# A nanobody against a nuclear transport factor 2 family protein

The starting design was a nanobody that lay across the helices and loops of its target, a nuclear transport factor 2 family protein from Alphaproteobacteria. All structures here were modelled, and the effects on binding were predicted from them, not measured.

Target sequence: MSTQDPVDVVRAILATPTDLDTVSRLVAEDATYVSLNYDNPDLKKLMPWCGTGHGAKSIVDTFVKVGRFWKVQAFEMLDVFGSGENVAVFSRFTYTSTKVGRTVTTPFAILAKVTNGKLAYMQFMEDTFATAMSFRTKGVWHFESDPDGGEVTVGTEDA

Starting nanobody: QVQLVESGGGLVQAGGTLKLSCAASGSDNEFDLMAWYRQAPGKQRELVASIFPSGLTIYADSVKGRFTISKDNAENTLYLRMNSLKPEDTAVYYCKAIESLGFGGSEYWGQGTQVTVSS

This is the structural model for those sequences.
Amino acid sequence: MSTQDPVDVVRAILATPTDLDTVSRLVAEDATYVSLNYDNPDLKKLMPWCGTGHGAKSIVDTFVKVGRFWKVQAFEMLDVFGSGENVAVFSRFTYTSTKVGRTVTTPFAILAKVTNGKLAYMQFMEDTFATAMSFRTKGVWHFESDPDGGEVTVGTEDA
Amino acid sequence: QVQLVESGGGLVQAGGTLKLSCAASGSDNEFDLMAWYRQAPGKQRELVASIFPSGLTIYADSVKGRFTISKDNAENTLYLRMNSLKPEDTAVYYCKAIESLGFGGSEYWGQGTQVTVSS
């Protein structure tokens, strides 16, 4: 018999990502969810949902936390397509941080794998430098990224 | 303001059939999800069935094969056809819709319609 289109499964999850009843019926019990990076201790200080989780609840808990940290101003599904079990999402969101009130717009991308009508893997990726800046009140970062060059600074001293 | 109005509930004998309707009004936007939930006395509200714009449907295990969710986009009306009804199906049935305003969009509920299945 035919299985659900993998693209449709991913779209359905993203339509109501905080609803455990719905998400749990679309997500395999042992599914892997990667929020941003696999393991990044510094990012996790800013975004406690960062990292690798399993099952529908990890997805739901992530989006519940995201909705606490940011007000969603826009969430735009730009390009969504599939090939076999794979689904790609290339889109954009605009968030305003609830504590600082700073607004950022960033592309986001998803790689998902859907097997037998259920999500088996999903990674949500964004420009975390941009989203981290929505929480910044002040500071200057110093980097030595060019092996032949000097110091690079990013940011400004703020009040 | 989105309004959801359920109808079609009533008293029916076990093994019988009912068709619930949920008329949606007050929205210029498409819904990302429409669904039926139910709540029996003393129990938590539980999902019965969901339908997405793609036509994808989800059913609770307890109703799979007996209930059919559908949507008439021209009438902006959600349906639940319930066959082979059991006393365990007795509950208030609620219509739910999520409006397309980005993820975390507005959630709307109807007032509910009573379904009573006599043994």
């Amino acid at each position: 018999m035919s299985t659900q289109d993998p693209v449709d499964v991913v779209r359905a999850i993203l339509a109501t990502p905080t609803d455990l009843d719905t998400v749990s019926r679309l997500v395999a019990e042992d599914a892997t969810y990667v929020s941003l990076n696999y393991d990044n201790p510094d990012l996790k200080k800013l975004m406690p949902w960062c990292g690798t989780g399993h099952g529908a609840k990890s997805i739901v808990d992530t989006f519940v936390k995201v909705g606490r940290f940011w007000k969603v101003q826009a969430f735009e599904m730009l390009d969504v397509f599939g090939s076999g079990e794979n689904v790609a999402v290339f889109s954009r969101f605009t968030y305003t941080s609830t504590k600082v009130g700073r607004t950022v717009t960033t592309p986001f991308a998803i790689l998902a794998k859907v097997t037998n009508g259920k999500l088996a893997y999903m990674q949500f990726m964004e420009d975390t430098f941009a989203t981290a800046m929505s929480f910044r009140t002040k500071g200057v970062w110093h980097f030595e990224s060019d092996p032949d060059g000097g110091e690079v600074t990013v940011g400004t001293e703020d009040a | 303001q989105v309004q959801l109005v359920e109808s079609g509930g009533g008293l029916v004998q076990a093994g019988g059939t009912l068709k619930l309707s949920c008329a949606a009004s007050g929205s210029d936007n498409e819904f990302d999800l429409m669904a039926w939930y139910r709540q029996a006395p003393g129990k938590q509200r539980e999902l019965v069935a969901s339908i997405f714009p793609s036509g994808l449907t989800i059913y609770a295990d307890s109703v799979k094969g007996r209930f059919t969710i559908s949507k008439d986009n021209a009438e902006n009306t959600l349906y639940l056809r319930m066959n082979s009804l059991k006393p365990e199906d007795t509950a208030v049935y609620y219509c739910k819709a999520i409006e397309s305003l980005g993820f975390g969009g507005s959630e709307y509920w109807g007032q509910g319609t009573q379904v009573t299945v006599s043994s």

Residues are numbered sequentially along each chain, not by an antibody scheme. In the binder's CDR1, D32 and L33 rested on target A15 and T16. In CDR2, F52, S54 and L56 met target A12, D8 and Q4, respectively, while I58 lay against target R25 and L26. Framework L47 touched target D21, and target D19 took a hydrogen bond from binder Y37 and a salt bridge from binder K96. In CDR3, F103 sat against target P17, F63 and F75.

## CDR2 and the tip of CDR3

Trial 1 paired I58→V with G102→N. The isoleucine had packed against target R25 and L26, and the glycine had grazed target F75. Predicted binding was essentially unchanged, so the starting design remained the incumbent, the design on which the next trial was built. Valine kept both partners with one carbon fewer, and asparagine formed a hydrogen bond to the backbone of target V72. Their separate effects could not be told apart.

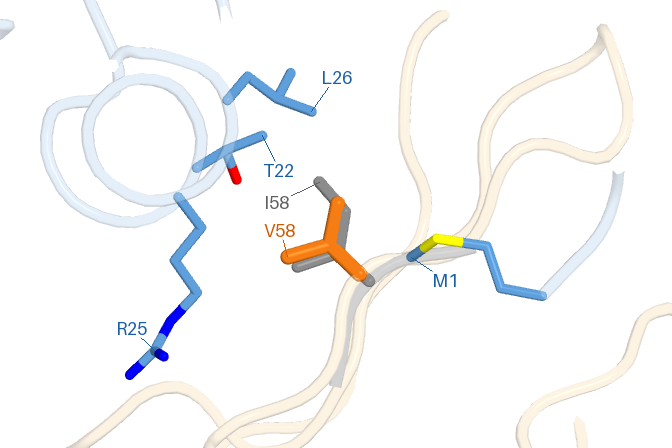
I58→V near target T22, R25 and L26, with the old side chain gray, the new one orange and target residues blue. Dashes in these pictures mark polar contacts in a single prediction; the text counts only contacts that most of the models share.

In trial 2, F52→Y added a hydroxyl to the ring resting on target A12. Predicted binding was weaker. Tyrosine kept that contact and hydrogen-bonded to target T16, but the bond may not have repaid the cost of stripping water from the hydroxyl.

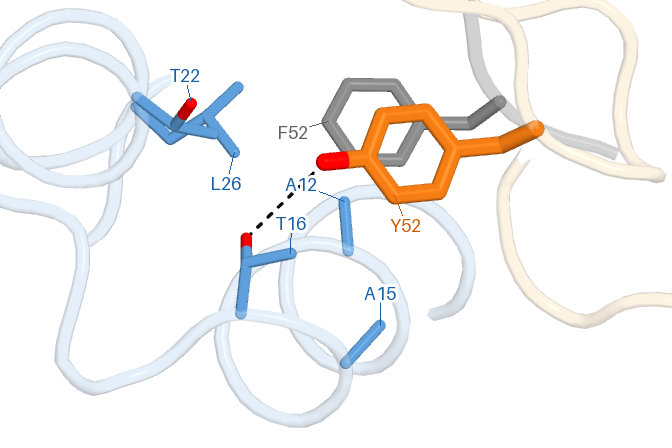
F52→Y beside target A12, A15 and T16.

Trial 3, G102→W, put a large aromatic side chain where glycine had only brushed target F75. It came out level in the prediction and was not kept. Tryptophan reached a hydrophobic cluster of target L14, F63, F75, F108 and F124. The contacts did not explain why so much new packing brought no gain.

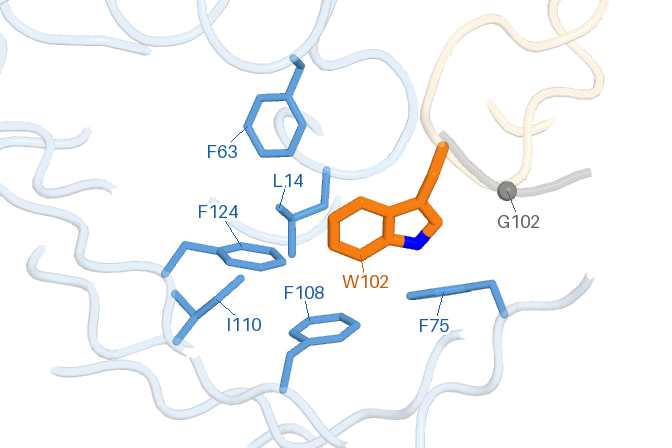
G102→W among target L14, F63, F75, F108 and F124, with the old binder laid onto the new pose.

Trial 4 made the replacement L56→N at the leucine lying against target Q4. The variant was far less likely to bind, by the model, and could not be placed reliably on the target. Since asparagine is similar in size but polar, the position probably needed a nonpolar surface.

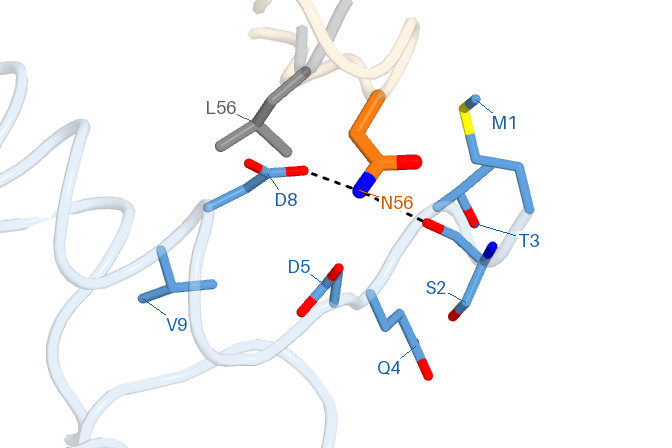
L56→N near target T3, Q4, D8 and V9.

Trial 5 tested Y59→H, at a tyrosine in marginal contact with target R25. Predicted binding stayed about the same, and so did the incumbent. Histidine was just as peripheral, suggesting that neither ring contributed much.

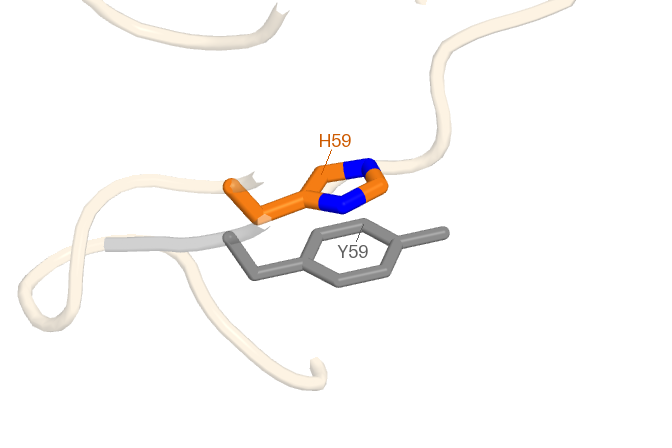
Y59→H, with no target residue close enough to be drawn.

In trial 6, F103→D exchanged the ring lying on target P17, F63 and F75 for a carboxylate. This was expected to reduce affinity greatly, and no trustworthy binding arrangement emerged. A charge was probably costly beside such a hydrophobic patch, although the trial could not separate that cost from the loss of the ring.

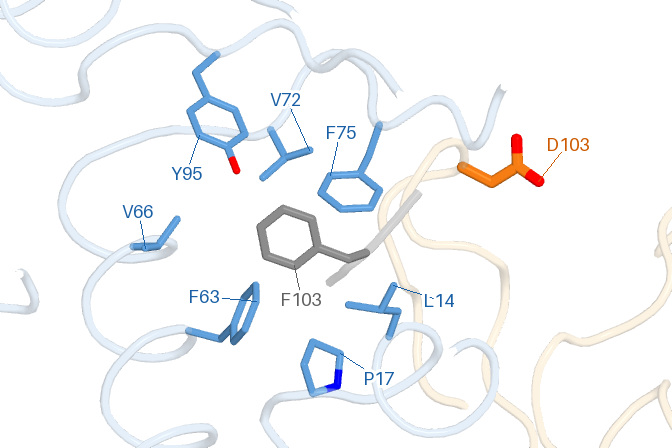
F103→D near target P17, F63 and F75, with the variant laid onto the earlier design's pose.

Trial 7, F52→L, offered target A12 a branched aliphatic side chain in place of a ring. It came out behind in the prediction. Leucine touched target R11 and A12, while binder L33 moved from target T16 to A15 and binder S54 left target D8. Binder L47 gained contacts with target D21 and T22, apparently too little to compensate.

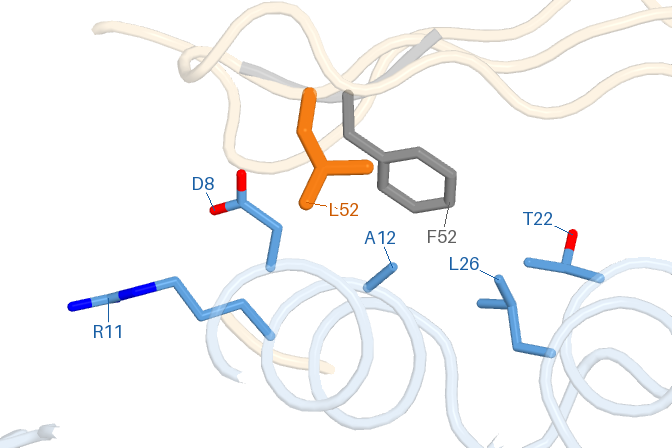
F52→L beside target D8, R11 and A12.

## Around target A15

Trial 8 introduced D32→N at the CDR1 aspartate that rested on target A15. Predicted binding was improved, and the variant became the incumbent. Asparagine itself only skimmed A15, while binder L101 gained packing against target F75. Removing a negative charge with little change in shape may have suited a target surface bearing D8, D19 and D21.

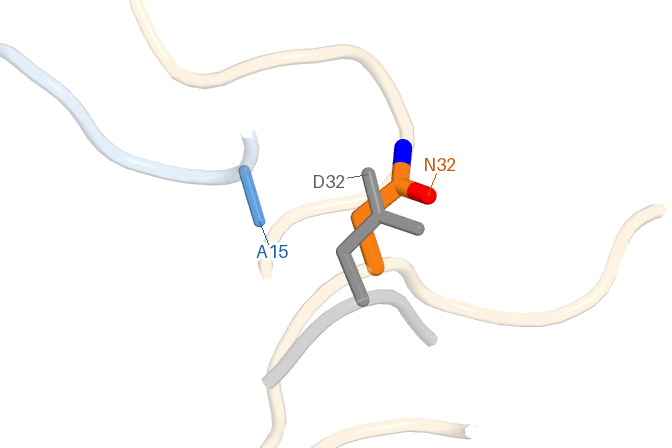
D32→N beside target A15.

In trial 9, S100→L enlarged a CDR3 serine that lightly touched target A15. The replacement was expected to reduce affinity. Leucine found no lasting partner, so it probably left hydrophobic surface exposed or disturbed the loop.

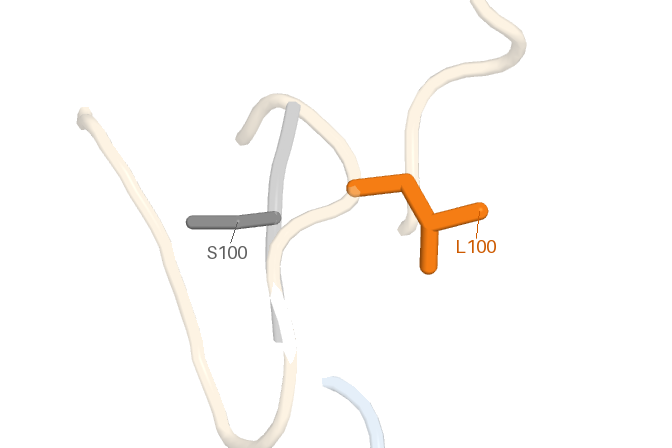
S100→L, with no target residue near enough to appear.

## The target's N-terminal helices and the CDR3 loop

Trial 10 combined L56→F with F103→S. The leucine had touched target Q4, and in this incumbent the phenylalanine lay against target P17, F63, V66, V72, F75 and Y95. The pair came out ahead in the prediction, and both replacements were carried forward.

The new F56 spread across target T3, D8, A12 and L26, whereas S103 made no persistent contact. Binder I98 gained packing on target D19, and binder L101 on target P17. Less favorably, binder L47 left target D21, and binder E107 approached the like charge of target D19. Broader packing at position 56 plausibly outweighed the lost ring at 103, but neither replacement was tested alone. In this setting, at least, position 103 did not have to be aromatic.

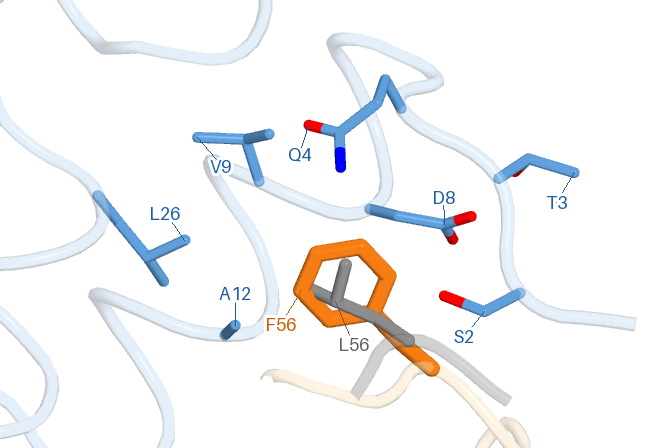
L56→F among target T3, Q4, D8, A12 and L26.

Trial 11, G105→S, altered a CDR3 glycine with no consistent target contact. Predicted binding was reduced. Serine found no partner either, and binder L101 lost target P17, although binder F56 gained target V9 and binder E107 drew away from target D19. Glycine may have allowed a loop shape that serine adopted less easily.

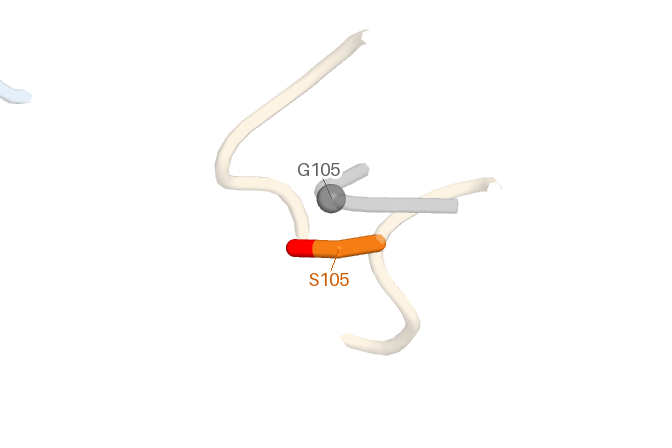
G105→S, with no target residue within drawing range.

Trial 12 tried F52→M on a ring that now contacted target A12, A15 and T22. Predicted binding was much weaker. Methionine lay against target R11 and A12, and the nanobody shifted. Binder N32 lost the packing and backbone hydrogen bond it had by then made with target A15, and binder L33 traded target T16 for A15. New hydrogen bonds from binder Y37 to target D19 and T22 did not make up the difference. A flexible chain probably braced the interface less well than the ring.

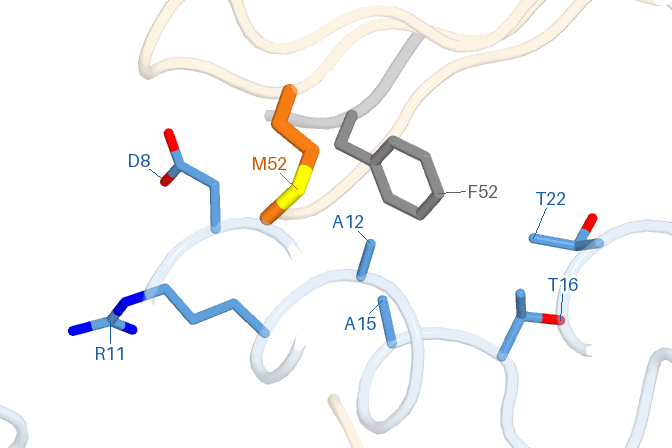
F52→M near target R11, A12, A15 and T22.

Trial 13 repeated F52→L on the newer incumbent, again removing the ring from target A12, A15 and T22. This time predicted binding was about unchanged, and F52 stayed. Leucine met target R11 and A12, the nanobody shifted, and binder N32 lost its hold on target A15. Hydrogen bonds from binder Y37 to target D19 and from the binder L47 backbone to target D21 may have compensated. The contrast with trial 7 suggested that the cost of a replacement depended on the rest of the binder.

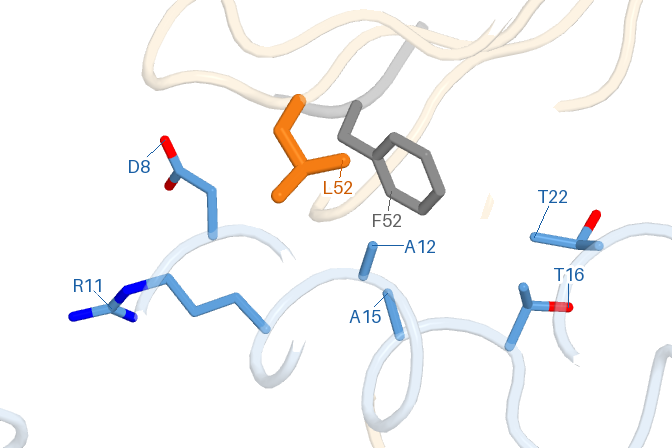
F52→L near target R11, A12, A15 and T22.

In trial 14, F56→W enlarged the ring seated on target T3, D8, A12 and L26. The variant fell far behind in the prediction, with no dependable placement on the target. A site that accepted leucine and phenylalanine was probably too tight for the indole.

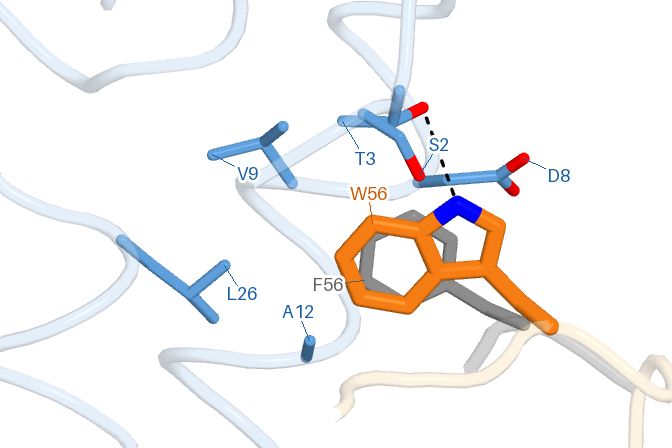
F56→W among target T3, D8, V9, A12 and L26.

## The V72 strand and the R25 helix

Trial 15, G104→S, gave a side chain to another glycine that lacked a steady partner. Predicted binding was stronger, and this variant took over as incumbent. S104 packed against target V72 and hydrogen-bonded to its backbone. Binder S100 and S103 gained hydrogen bonds to the backbones of target A15 and F63, respectively, and binder L101 exchanged target P17 for V72. One small polar side chain seemed to have settled the whole loop against the target.

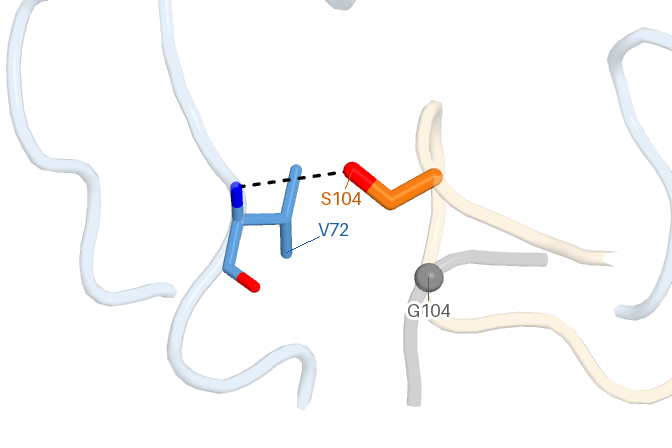
G104→S beside target V72.

Trial 16 joined G102→L with S103→P. The glycine had grazed target P17 and F75, while the serine had bonded to the target F63 backbone and touched target V66. By the model, the variant was much less likely to bind. Leucine met target A15, P17 and F75, and proline lay on target G67 and V72 with a backbone hydrogen bond to target T18. However, the bond to F63 disappeared, as did the bond from binder S100 to target A15 and the packing of binder L101 and S104 on target V72. Because position 102 had earlier tolerated tryptophan, rigid proline was the likelier cause, though it was not tested alone.

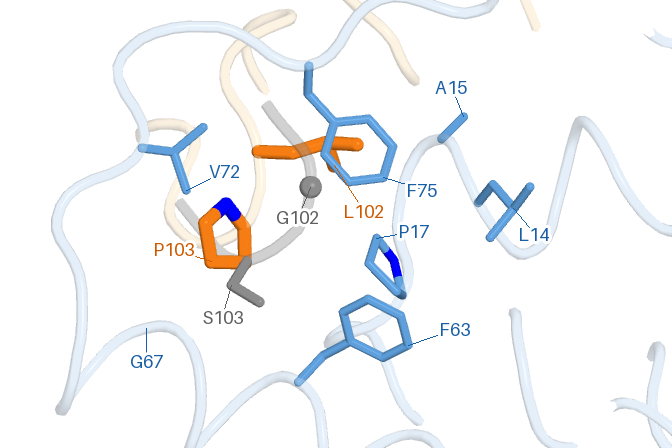
S103→P and G102→L near target A15, P17, F63, G67, V72 and F75.

Trial 17 made the replacement Y59→P at the tyrosine that brushed target R25. Predicted binding was sharply reduced. The backbone at position 59 gained a hydrogen bond to R25, but binder L47 and I58 lost their packing on that arginine, and binder S100 lost its bond to target A15. Histidine had been tolerated here, so proline's constraint on the backbone probably mattered more than the missing tyrosine.

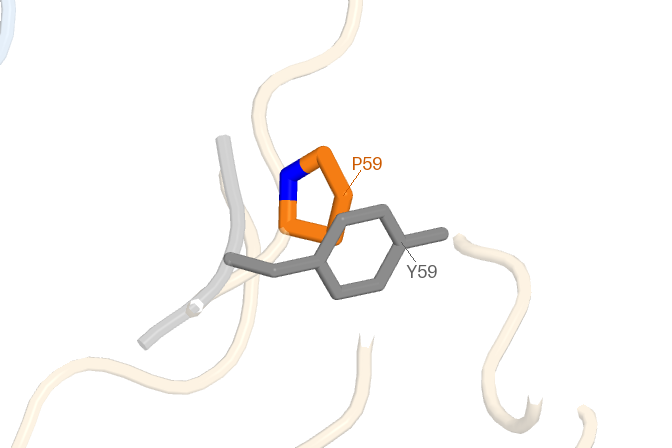
Y59→P, with no target residue close enough to be shown.

## The whole interface

The best design was that of trial 15, carrying D32→N, L56→F, F103→S and G104→S. Its predicted binding was far stronger than that of the starting design, and its interface was modelled with confidence.

Final nanobody: QVQLVESGGGLVQAGGTLKLSCAASGSDNEFNLMAWYRQAPGKQRELVASIFPSGFTIYADSVKGRFTISKDNAENTLYLRMNSLKPEDTAVYYCKAIESLGSSGSEYWGQGTQVTVSS

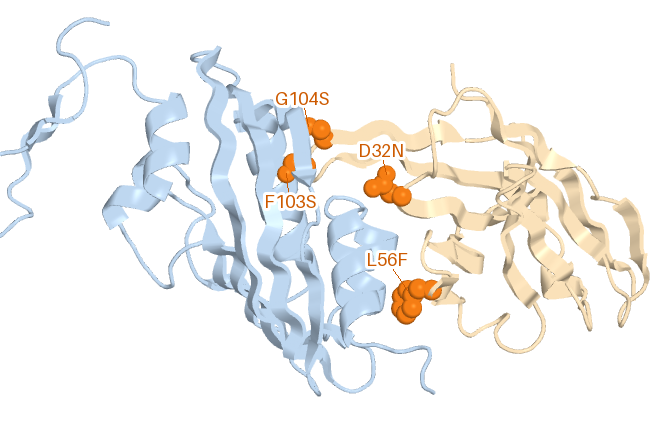
The final complex, with the target pale blue, the binder pale orange and the side chains that differ from the start as orange spheres.

The predictions favored a binder with well-fitted nonpolar side chains in CDR2: phenylalanine at 52 against target A12, A15 and T22, phenylalanine at 56 against target D8, V9, A12 and L26, and an aliphatic residue at 58 on target R25 and L26. In CDR1 they preferred a neutral amide at 32, bonded to the backbone of target A15. Binder K96 formed a salt bridge with target D19 and binder Y37 a hydrogen bond with target D21, though neither position was varied.

In CDR3, the predictions favored serines at 100, 103 and 104 to engage the target's backbone, with L101 covering target V72 and F75 and glycine retained at 105. They disfavored asparagine or tryptophan at binder position 56, tyrosine or methionine at 52, leucine at 100, a negative charge at 103, and proline at 59 and probably at 103. Added contacts alone did not ensure better predicted binding, especially when neighboring ones were lost in exchange.